# Fitting a nanobody to ribosomal protein bS16c

A protein surface that mixes backbone groups, nonpolar patches and charges of both signs poses a chemical problem. A binder must pair the polar groups and cover the nonpolar ones without burying a charge alone. Here the target is small ribosomal subunit protein bS16c, and the binder is a nanobody of 120 residues.

Target sequence: MVKLRLKRCGRKQRAVYRIVAIDVRSRREGRDLQKVGFYDPIKSQTYLNVPAILDFLEKGAQPTETVYDILKRAEVFKEFRLNQTKFN

Starting nanobody: QVQLVESGGGLVQAGGSLRLSCAASGSSLILINGGWYRQAPGKQREVVATSRLYGPPDYADSVKGRFTISRDNDKNTVDLQMNNLKPEDTADYYCRAIFRDERGNRFIYWGQGTQVTVSS

In silico complex, binder last:
Amino acid sequence: MVKLRLKRCGRKQRAVYRIVAIDVRSRREGRDLQKVGFYDPIKSQTYLNVPAILDFLEKGAQPTETVYDILKRAEVFKEFRLNQTKFN
Amino acid sequence: QVQLVESGGGLVQAGGSLRLSCAASGSSLILINGGWYRQAPGKQREVVATSRLYGPPDYADSVKGRFTISRDNDKNTVDLQMNNLKPEDTADYYCRAIFRDERGNRFIYWGQGTQVTVSS
């Protein structure tokens, strides 16, 4: 099962978050398949690799609630033609 | 690297007007959503107005008819004209911009904020 989730990186007071596709069923538990974005709260910047994210979602990846909200607020689903409730 | 720079905040008497401006620097990306948000002391940040690439602008009910959002895609600016200001409009105002490139990747930036104070 592949999830799209935030992965905290960096030091305690300088945390940066990666958005990763991760295979939670892998025998190497928590193996990252691909980084598909980041959130830097210090610089107040977000990047989304939308083609990669949509490819994972089409193949059945499940975003966490937090990642889903990030995608919704970035208007990712408006161009995808998918029912937004499909990913809840 | 894009930076958002807000300007136009300040002290104004009730009934007055201010124009907030938000300029993006250093990018040829497409601005798909430009918005103004505000946060009063002790409250959550709320959306004030949004300007989308397609479709009409959207406004919070409390500002409809008084505030007007506009955008200039050539200059990558998003402005908020605030008329008939009230003391309850006092807040920190923040610009947010969503850009896309030709592949559809999203780049989201927030400004540092500009203070608006409306005295009675």

All structures and effects are computed rather than measured, each effect reflecting how a model rates the predicted interface. Numbering is sequential along each chain and follows no antibody scheme. Each variant is made from the parent, the best design so far, and compared with it.

At the start, the binder's third complementarity-determining region (CDR3) runs along a target strand. Binder Arg106, Ile108 and framework Trp110 form backbone hydrogen bonds with target Leu48, Thr46 and Ser44, respectively. Beside this strand lies the target segment from Arg73 to Glu79, which is largely helical.

## CDR3 along the target strand

After I32M+I98Y+F107V+I108L, the binder is predicted to bind far more loosely. In the parent, Ile32 of CDR1 grazes target Ala74, and Ile98 rests against it. Binder Phe107 lies on target Tyr47, while Ile108 covers target Thr46 and Ala74. The variant has no reliable placement on the target. Crowding around the small alanine or a loss of aromatic packing could be responsible, but the edits cannot be separated.

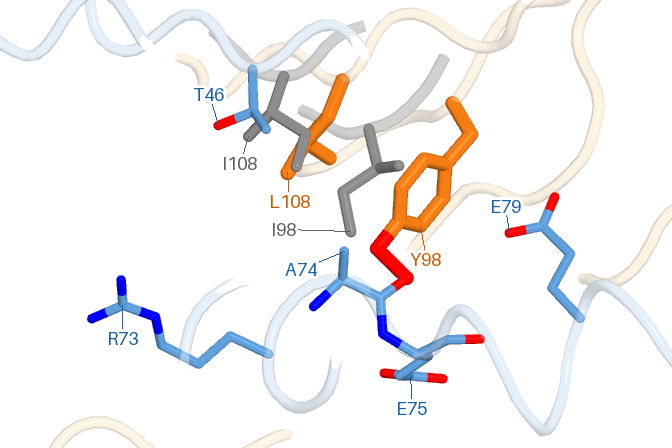
Edits I108L and I98Y near target Thr46, Ala74 and Glu75, with old side chains gray, new ones orange and target residues blue. Each close-up shows one of several predicted models, with close polar atoms joined by dashes; the discussion ignores those that don't recur across predictions.

The predicted verdict on R106Y+F107W is that binding worsens. The parent's Arg106 lies across target Leu48, Val50, Ala74 and Val76, hydrogen bonds to the backbone of Ala74 and Glu75, and forms a salt bridge with Glu79. Tyrosine keeps the strand pairing and much of the packing, but offers only a neutral hydrogen bond to Glu79. Binder Trp107 still covers target Tyr47.

Elsewhere, binder Arg52 gains a salt bridge with target Glu75, and binder Asn105 trades its hydrogen bond to the target's Val50 backbone for one to Tyr47. These shifts apparently do not compensate.

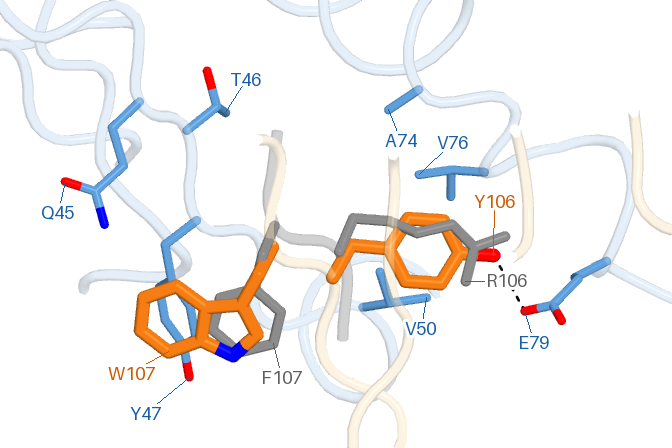
Edits R106Y and F107W with target Tyr47, Val50, Val76 and Glu79.

In the computational screen, R106Y alone is predicted to weaken binding greatly. Tyr106 again replaces the arginine's polar network with a hydrogen bond to target Glu79, and now packs against just Val50 and Val76. Tyrosine is thus a poor exchange in this parent. Since the preceding variant loses less, Trp107 appears to soften the cost.

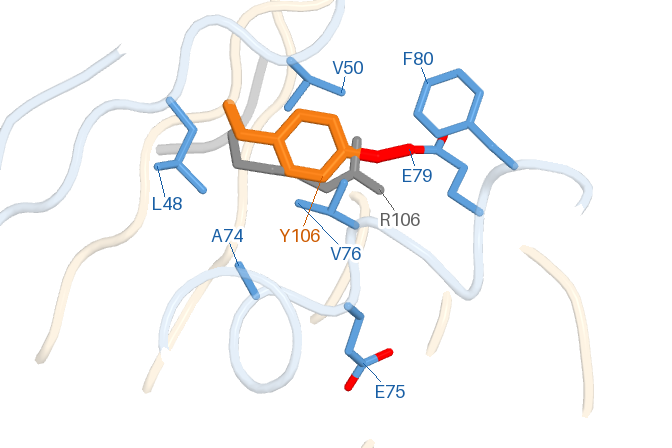
Edit R106Y with target Leu48, Val50, Val76 and Glu79.

The model suggests that G104N+N105V leaves affinity much lower than before. Binder Gly104 only brushes target Val50, whereas Asn105 lies against Tyr47 and hydrogen bonds to the Val50 backbone. The variant's position is uncertain. Valine cannot make that side-chain bond, and replacing glycine may restrict the loop's turn, so either edit could contribute.

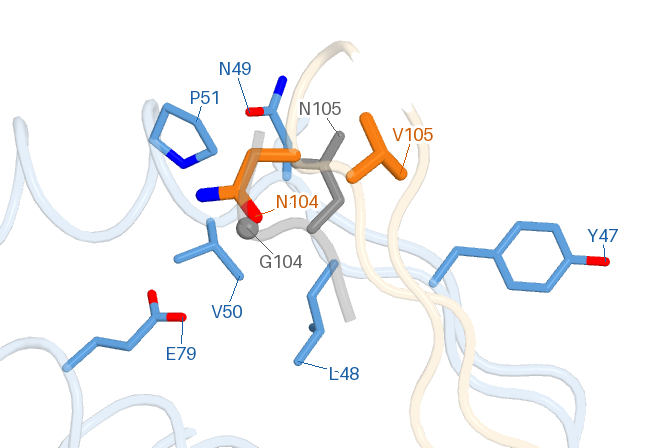
Edits N105V and G104N near target Tyr47, Asn49 and Val50.

For the R96I variant, predicted binding deteriorates sharply. Arg96, at the base of CDR3, makes only glancing contact with target Arg73, yet with isoleucine the model finds no dependable complex. So light a contact does not explain the loss. The arginine may help to support the loop itself.

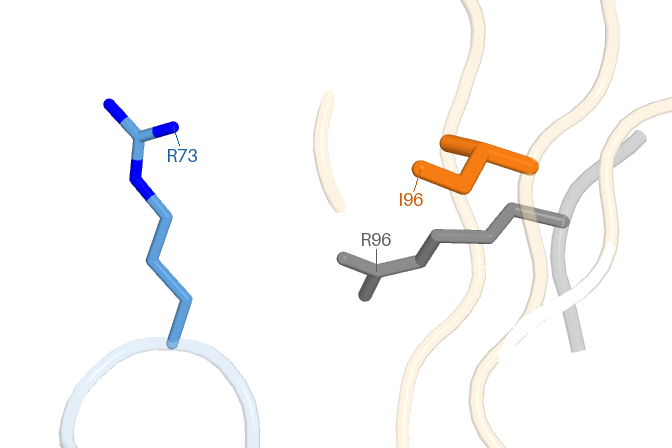
Edit R96I beside target Arg73.

Relative to the parent, N33R+I98Y+R103Q+G104A makes the predicted interaction far weaker. The edits remove the hydrogen bond from Asn33 of CDR1 to target Glu75 and enlarge the side chain resting on Ala74. They also alter Arg103 and Gly104, which skim target Pro51 and Val50. Arginine might in principle pair with Glu75, but no trustworthy arrangement emerges, and no single edit can be blamed.

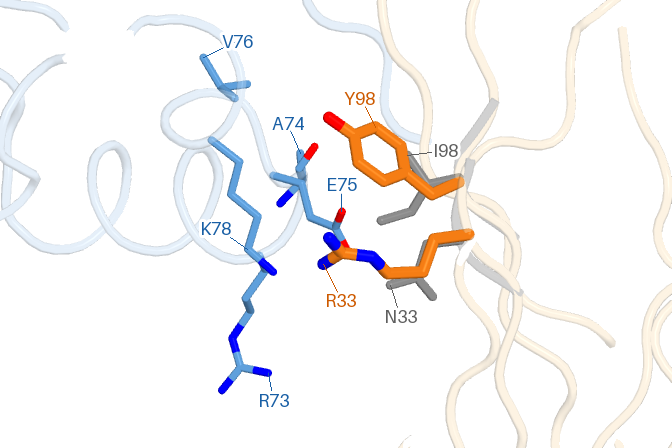
Edits I98Y and N33R, laid onto the parent's pose, near target Ala74, Glu75 and Lys78.

## The loops around Tyr47 and Ala74 of the target

After I32L+D58E+R106Y+F107W, the binder is predicted to bind more tightly. Tyr106 packs against target Val50 and Val76 and hydrogen bonds to Glu79, while the larger ring of Trp107 spans target Gln45 and Tyr47. The earlier shifts at binder Arg52 and Asn105 recur. Residue 32 now grazes target Glu79 instead of Ala74, and residue 58 in CDR2 makes no lasting contact before or after.

The same aromatic pair fares worse without I32L and D58E, so one or both of those edits matter. The contacts do not show why, although an effect on loop positioning is plausible. All four edits pass into the new parent.

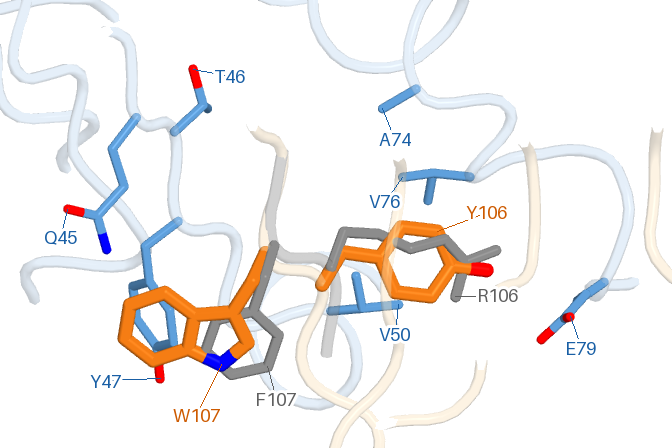
Edits R106Y and F107W with target Gln45, Tyr47, Val50, Val76 and Glu79.

For L32I+I98L, the computed verdict is much worse binding. Leu32 lies at the fringe of the interface by target Glu79, and Ile98 sits on target Ala74. Both edits merely move a branch in the side chain, yet the variant cannot be placed with confidence. Shape may therefore matter as much as hydrophobicity at one or both positions.

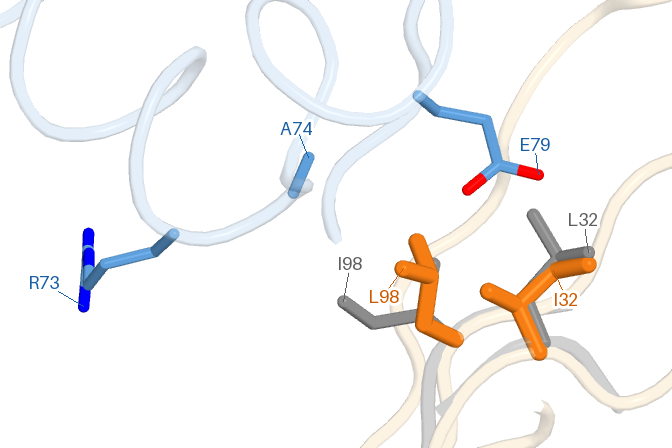
Edits I98L and L32I near target Arg73, Ala74 and Glu79.

The screen predicts that R52W+G104A+Y106I+Y109S weakens binding severely. These edits remove the salt bridge from Arg52 of CDR2 to target Glu75, the ring over Val50 and Val76, and the ring on Gln45. They also add a methyl group near target Val50 and Pro51. No clear complex results, and the cost cannot be apportioned.

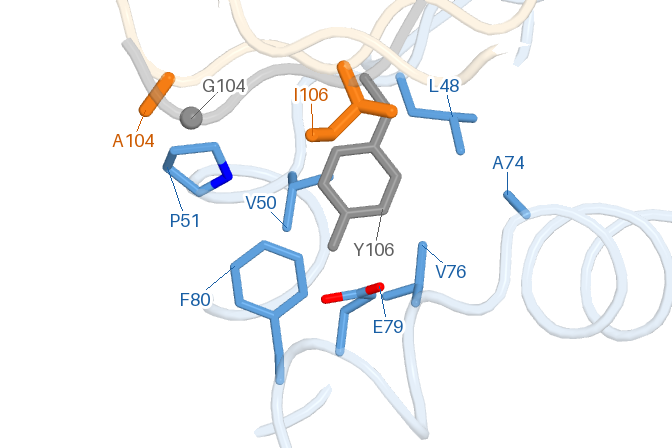
Edits Y106I and G104A near target Val50, Pro51, Val76 and Glu79.

The model suggests that R52Y+E58D+I98V+W107Y leaves affinity far below the parent's. The charge facing target Glu75 is lost, and smaller side chains replace those covering target Ala74, Gln45 and Tyr47. Residue 58, away from the target, reverts to aspartate. Lost charge pairing and thinner packing are both plausible causes, but the prediction is too uncertain to show new contacts.

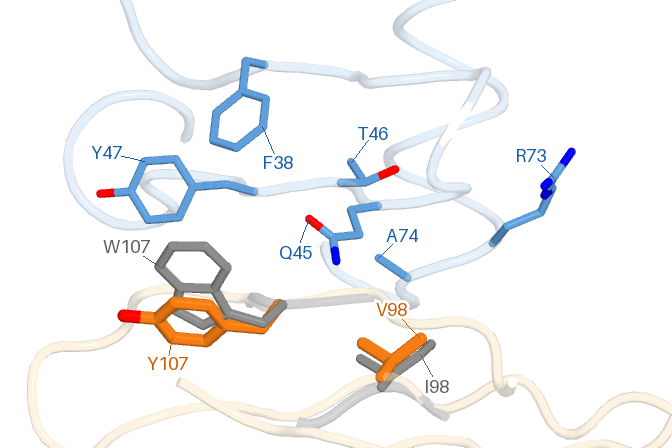
Edits W107Y and I98V near target Phe38, Gln45, Tyr47 and Ala74.

For the N33Y+I98L variant, binding is expected to fall steeply. A bulky ring replaces the small amide that hydrogen bonds to target Glu75, and the side chain on Ala74 changes shape. Again the binder has no settled position. Every variant that alters Ile98 fares badly, which casts suspicion on such edits, although none is tested alone.

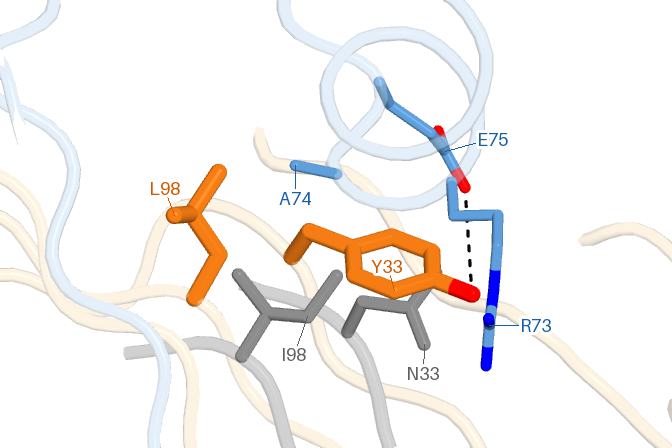
Edits N33Y and I98L near target Arg73, Ala74 and Glu75.

Compared with the parent, L32N+I108L makes the modelled interaction much weaker. Asparagine puts a polar group at the fringe near target Glu79. Leucine replaces an isoleucine that pairs with the backbone of target Thr46 and packs against Thr46 and Ala74. Side chains branched at the beta carbon favor strands, so I108L may loosen this pairing. That remains an inference, since two edits are involved and the complex is unresolved.

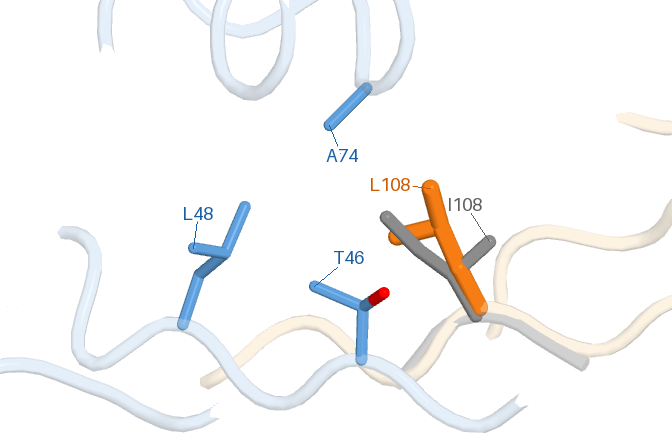
Edit I108L with target Thr46, Leu48 and Ala74.

After E58D+I98T+N105P+W107F, the binder is expected to hold the target far less tightly. The parent's Asn105 hydrogen bonds to target Tyr47 and packs against Tyr47 and Asn49. Proline cannot make that bond and constrains the backbone next to the paired strand. Threonine brings polarity to target Ala74, phenylalanine offers Gln45 and Tyr47 a smaller ring, and residue 58 reverts. Without a credible bound structure, these effects cannot be distinguished.

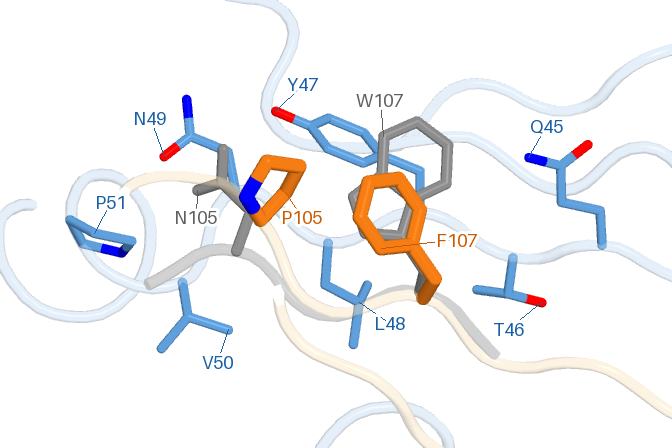
Edits N105P and W107F, laid onto the parent's pose, near target Gln45, Tyr47 and Asn49.

## CDR2 and the side chains flanking the strand

The predicted verdict on R52F is a large loss of binding. Arg52 packs against target Glu75 and forms a salt bridge with it, although it also lies near the like charge of target Lys78. Phenylalanine removes both attraction and repulsion, and leaves no convincing complex. The attraction seems to matter more, consistent with the poor showing of the variants carrying tryptophan or tyrosine here.

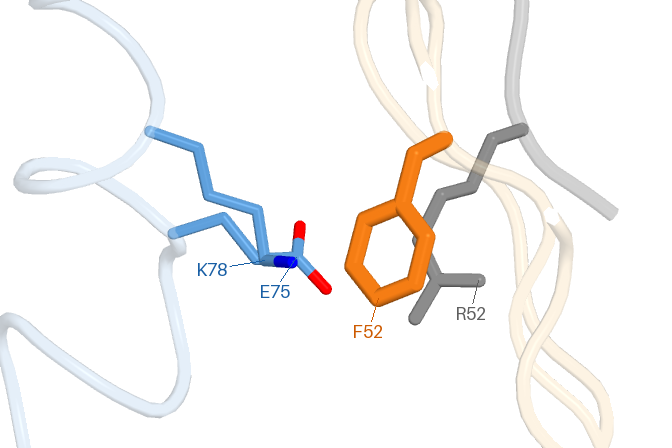
Edit R52F with target Glu75 and Lys78.

In the screen, Y106F is predicted to leave binding about unchanged. Phenylalanine retains the backbone pairing with target Leu48 and the packing on Val50 and Val76. It rests against Glu79 instead of hydrogen bonding to it, and binder Ile108 gains contact with target Leu48. The hydroxyl appears dispensable in this setting. With no clear gain, the parent keeps tyrosine.

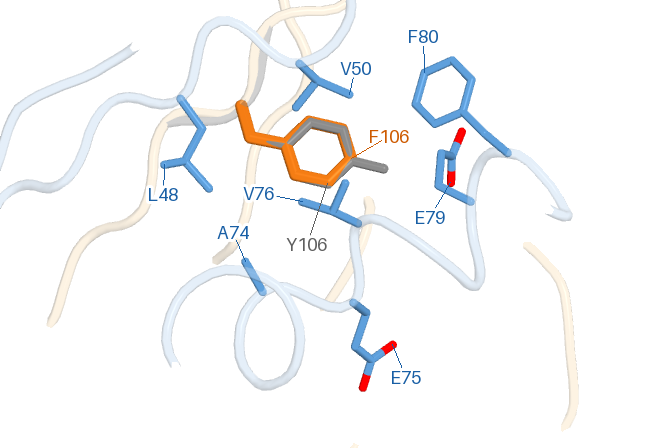
Edit Y106F with target Leu48, Val50, Val76 and Glu79.

The model suggests that Y54R+Y109M leaves affinity higher than before. Residue 54 in CDR2 has no persistent target contact in either form, and Met109 packs against target Gln45 as tyrosine does. The differences lie elsewhere: binder Val2 gains a backbone hydrogen bond to Gln45, Ile98 reaches target Glu75, and Ile108 reaches target Leu48. Binder Arg52 loses its packing on Glu75 but keeps the salt bridge.

Flexible methionine may let the strand settle more closely, but neither edit is isolated. Both are carried forward.

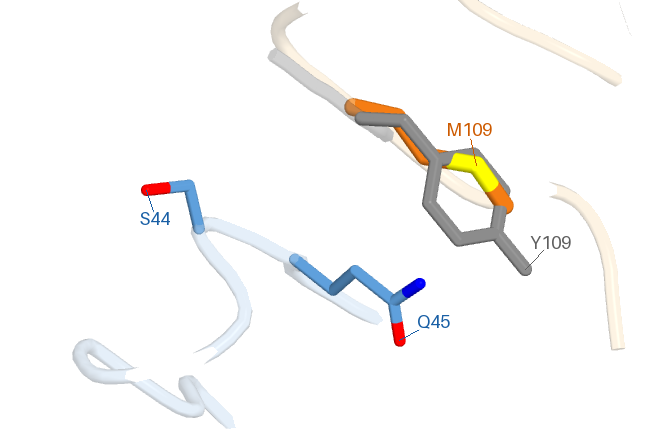
Edit Y109M with target Ser44 and Gln45.

## CDR3 against the target helices

For the R96D variant, computed binding deteriorates greatly. In this parent, Arg96 hydrogen bonds to the backbone of target Arg73. Aspartate makes no stable contact, and binder Ile98 loses its packing on target Glu75. An acid might seem a natural partner for Arg73, but the bond is to the backbone, and a short carboxylate cannot replace arginine as a donor. Together with R96I, this suggests that the position needs reach and hydrogen-bond donors.

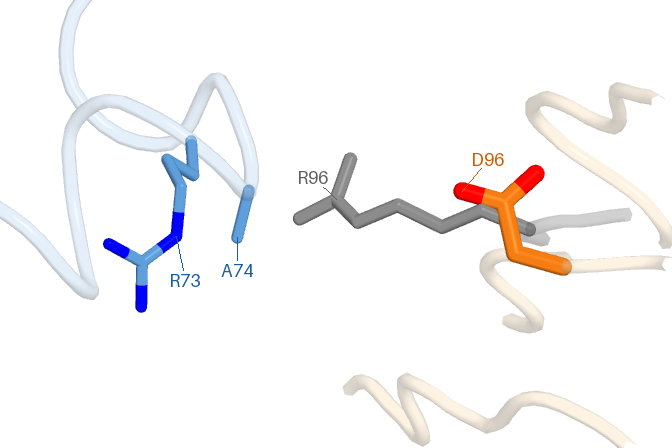
Edit R96D with target Arg73 and Ala74.

Relative to the parent, F99L makes the predicted interaction stronger. Neither phenylalanine nor leucine holds a contact with the target, but the neighboring binder residue Arg100 gains a salt bridge with target Glu79. The smaller side chain may let the loop present that arginine more favorably. The edit joins the parent.

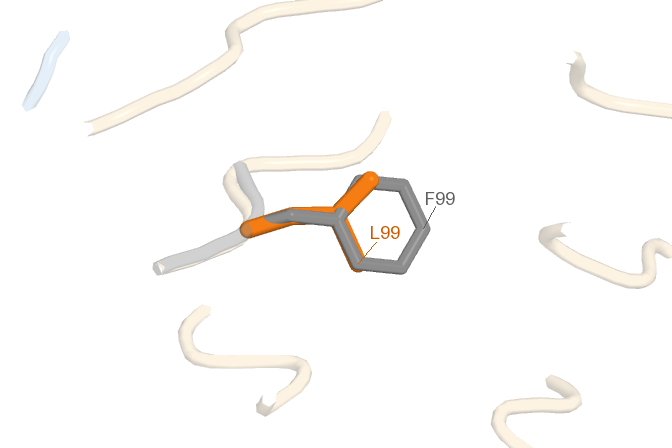
Edit F99L, with no target residue close enough to be drawn.

After Y106L, the binder is predicted to bind more loosely. Leucine keeps the backbone pairing with target Leu48 and the packing on Val50, but loses Val76 and the hydrogen bond to Glu79. A new hydrogen bond from binder Asp101 to target Tyr47 does not make up the difference. Because phenylalanine is tolerated earlier without a hydroxyl, the missing reach to Val76 is the likelier cause. The parent retains Tyr106.

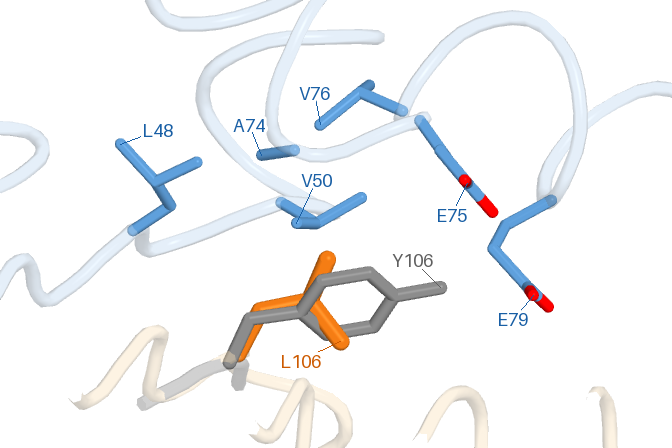
Edit Y106L with target Leu48, Val50, Val76 and Glu79.

## The assembled interface

The best design is the F99L variant, which differs from the start by I32L+Y54R+D58E+F99L+R106Y+F107W+Y109M. It is predicted to bind far better than the starting nanobody, with a confidently modelled interface.

Final nanobody: QVQLVESGGGLVQAGGSLRLSCAASGSSLILLNGGWYRQAPGKQREVVATSRLRGPPEYADSVKGRFTISRDNDKNTVDLQMNNLKPEDTADYYCRAILRDERGNYWIMWGQGTQVTVSS

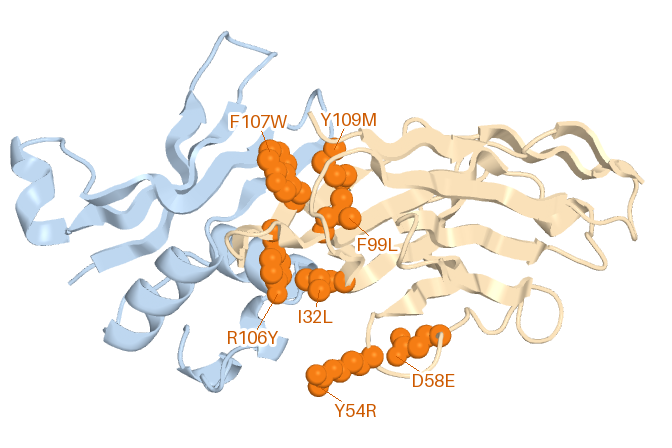
The final complex, with the target pale blue, the binder pale orange and side chains that differ from the start shown as orange spheres.

The predictions favor a binder that pairs its backbone, at positions 106, 108 and 110, with target Leu48, Thr46 and Ser44. Position 106 needs a side chain long enough to cover target Val50 and Val76. Tyrosine and phenylalanine serve about equally, although tyrosine surpasses the original arginine only alongside other edits. Tryptophan suits position 107, lying on target Tyr47 and Phe38 in the final model, and methionine is accommodated at 109 against Gln45.

On the helical side, the favored pattern is arginine at binder positions 96, 52 and 100, facing the target's Arg73 backbone, Glu75 and Glu79, respectively. Leucine at 99 appears to assist the last of these. Isoleucines at 98 and 108 around target Ala74, asparagines at 33 and 105, and glycine at 104 are best retained, though the evidence comes only from combined edits.

The predictions argue against an aromatic ring at 52, isoleucine or aspartate at 96, and a short aliphatic side chain at 106. They also discourage dismissing residues that have little or no target contact, since every predicted gain includes an edit at such a position.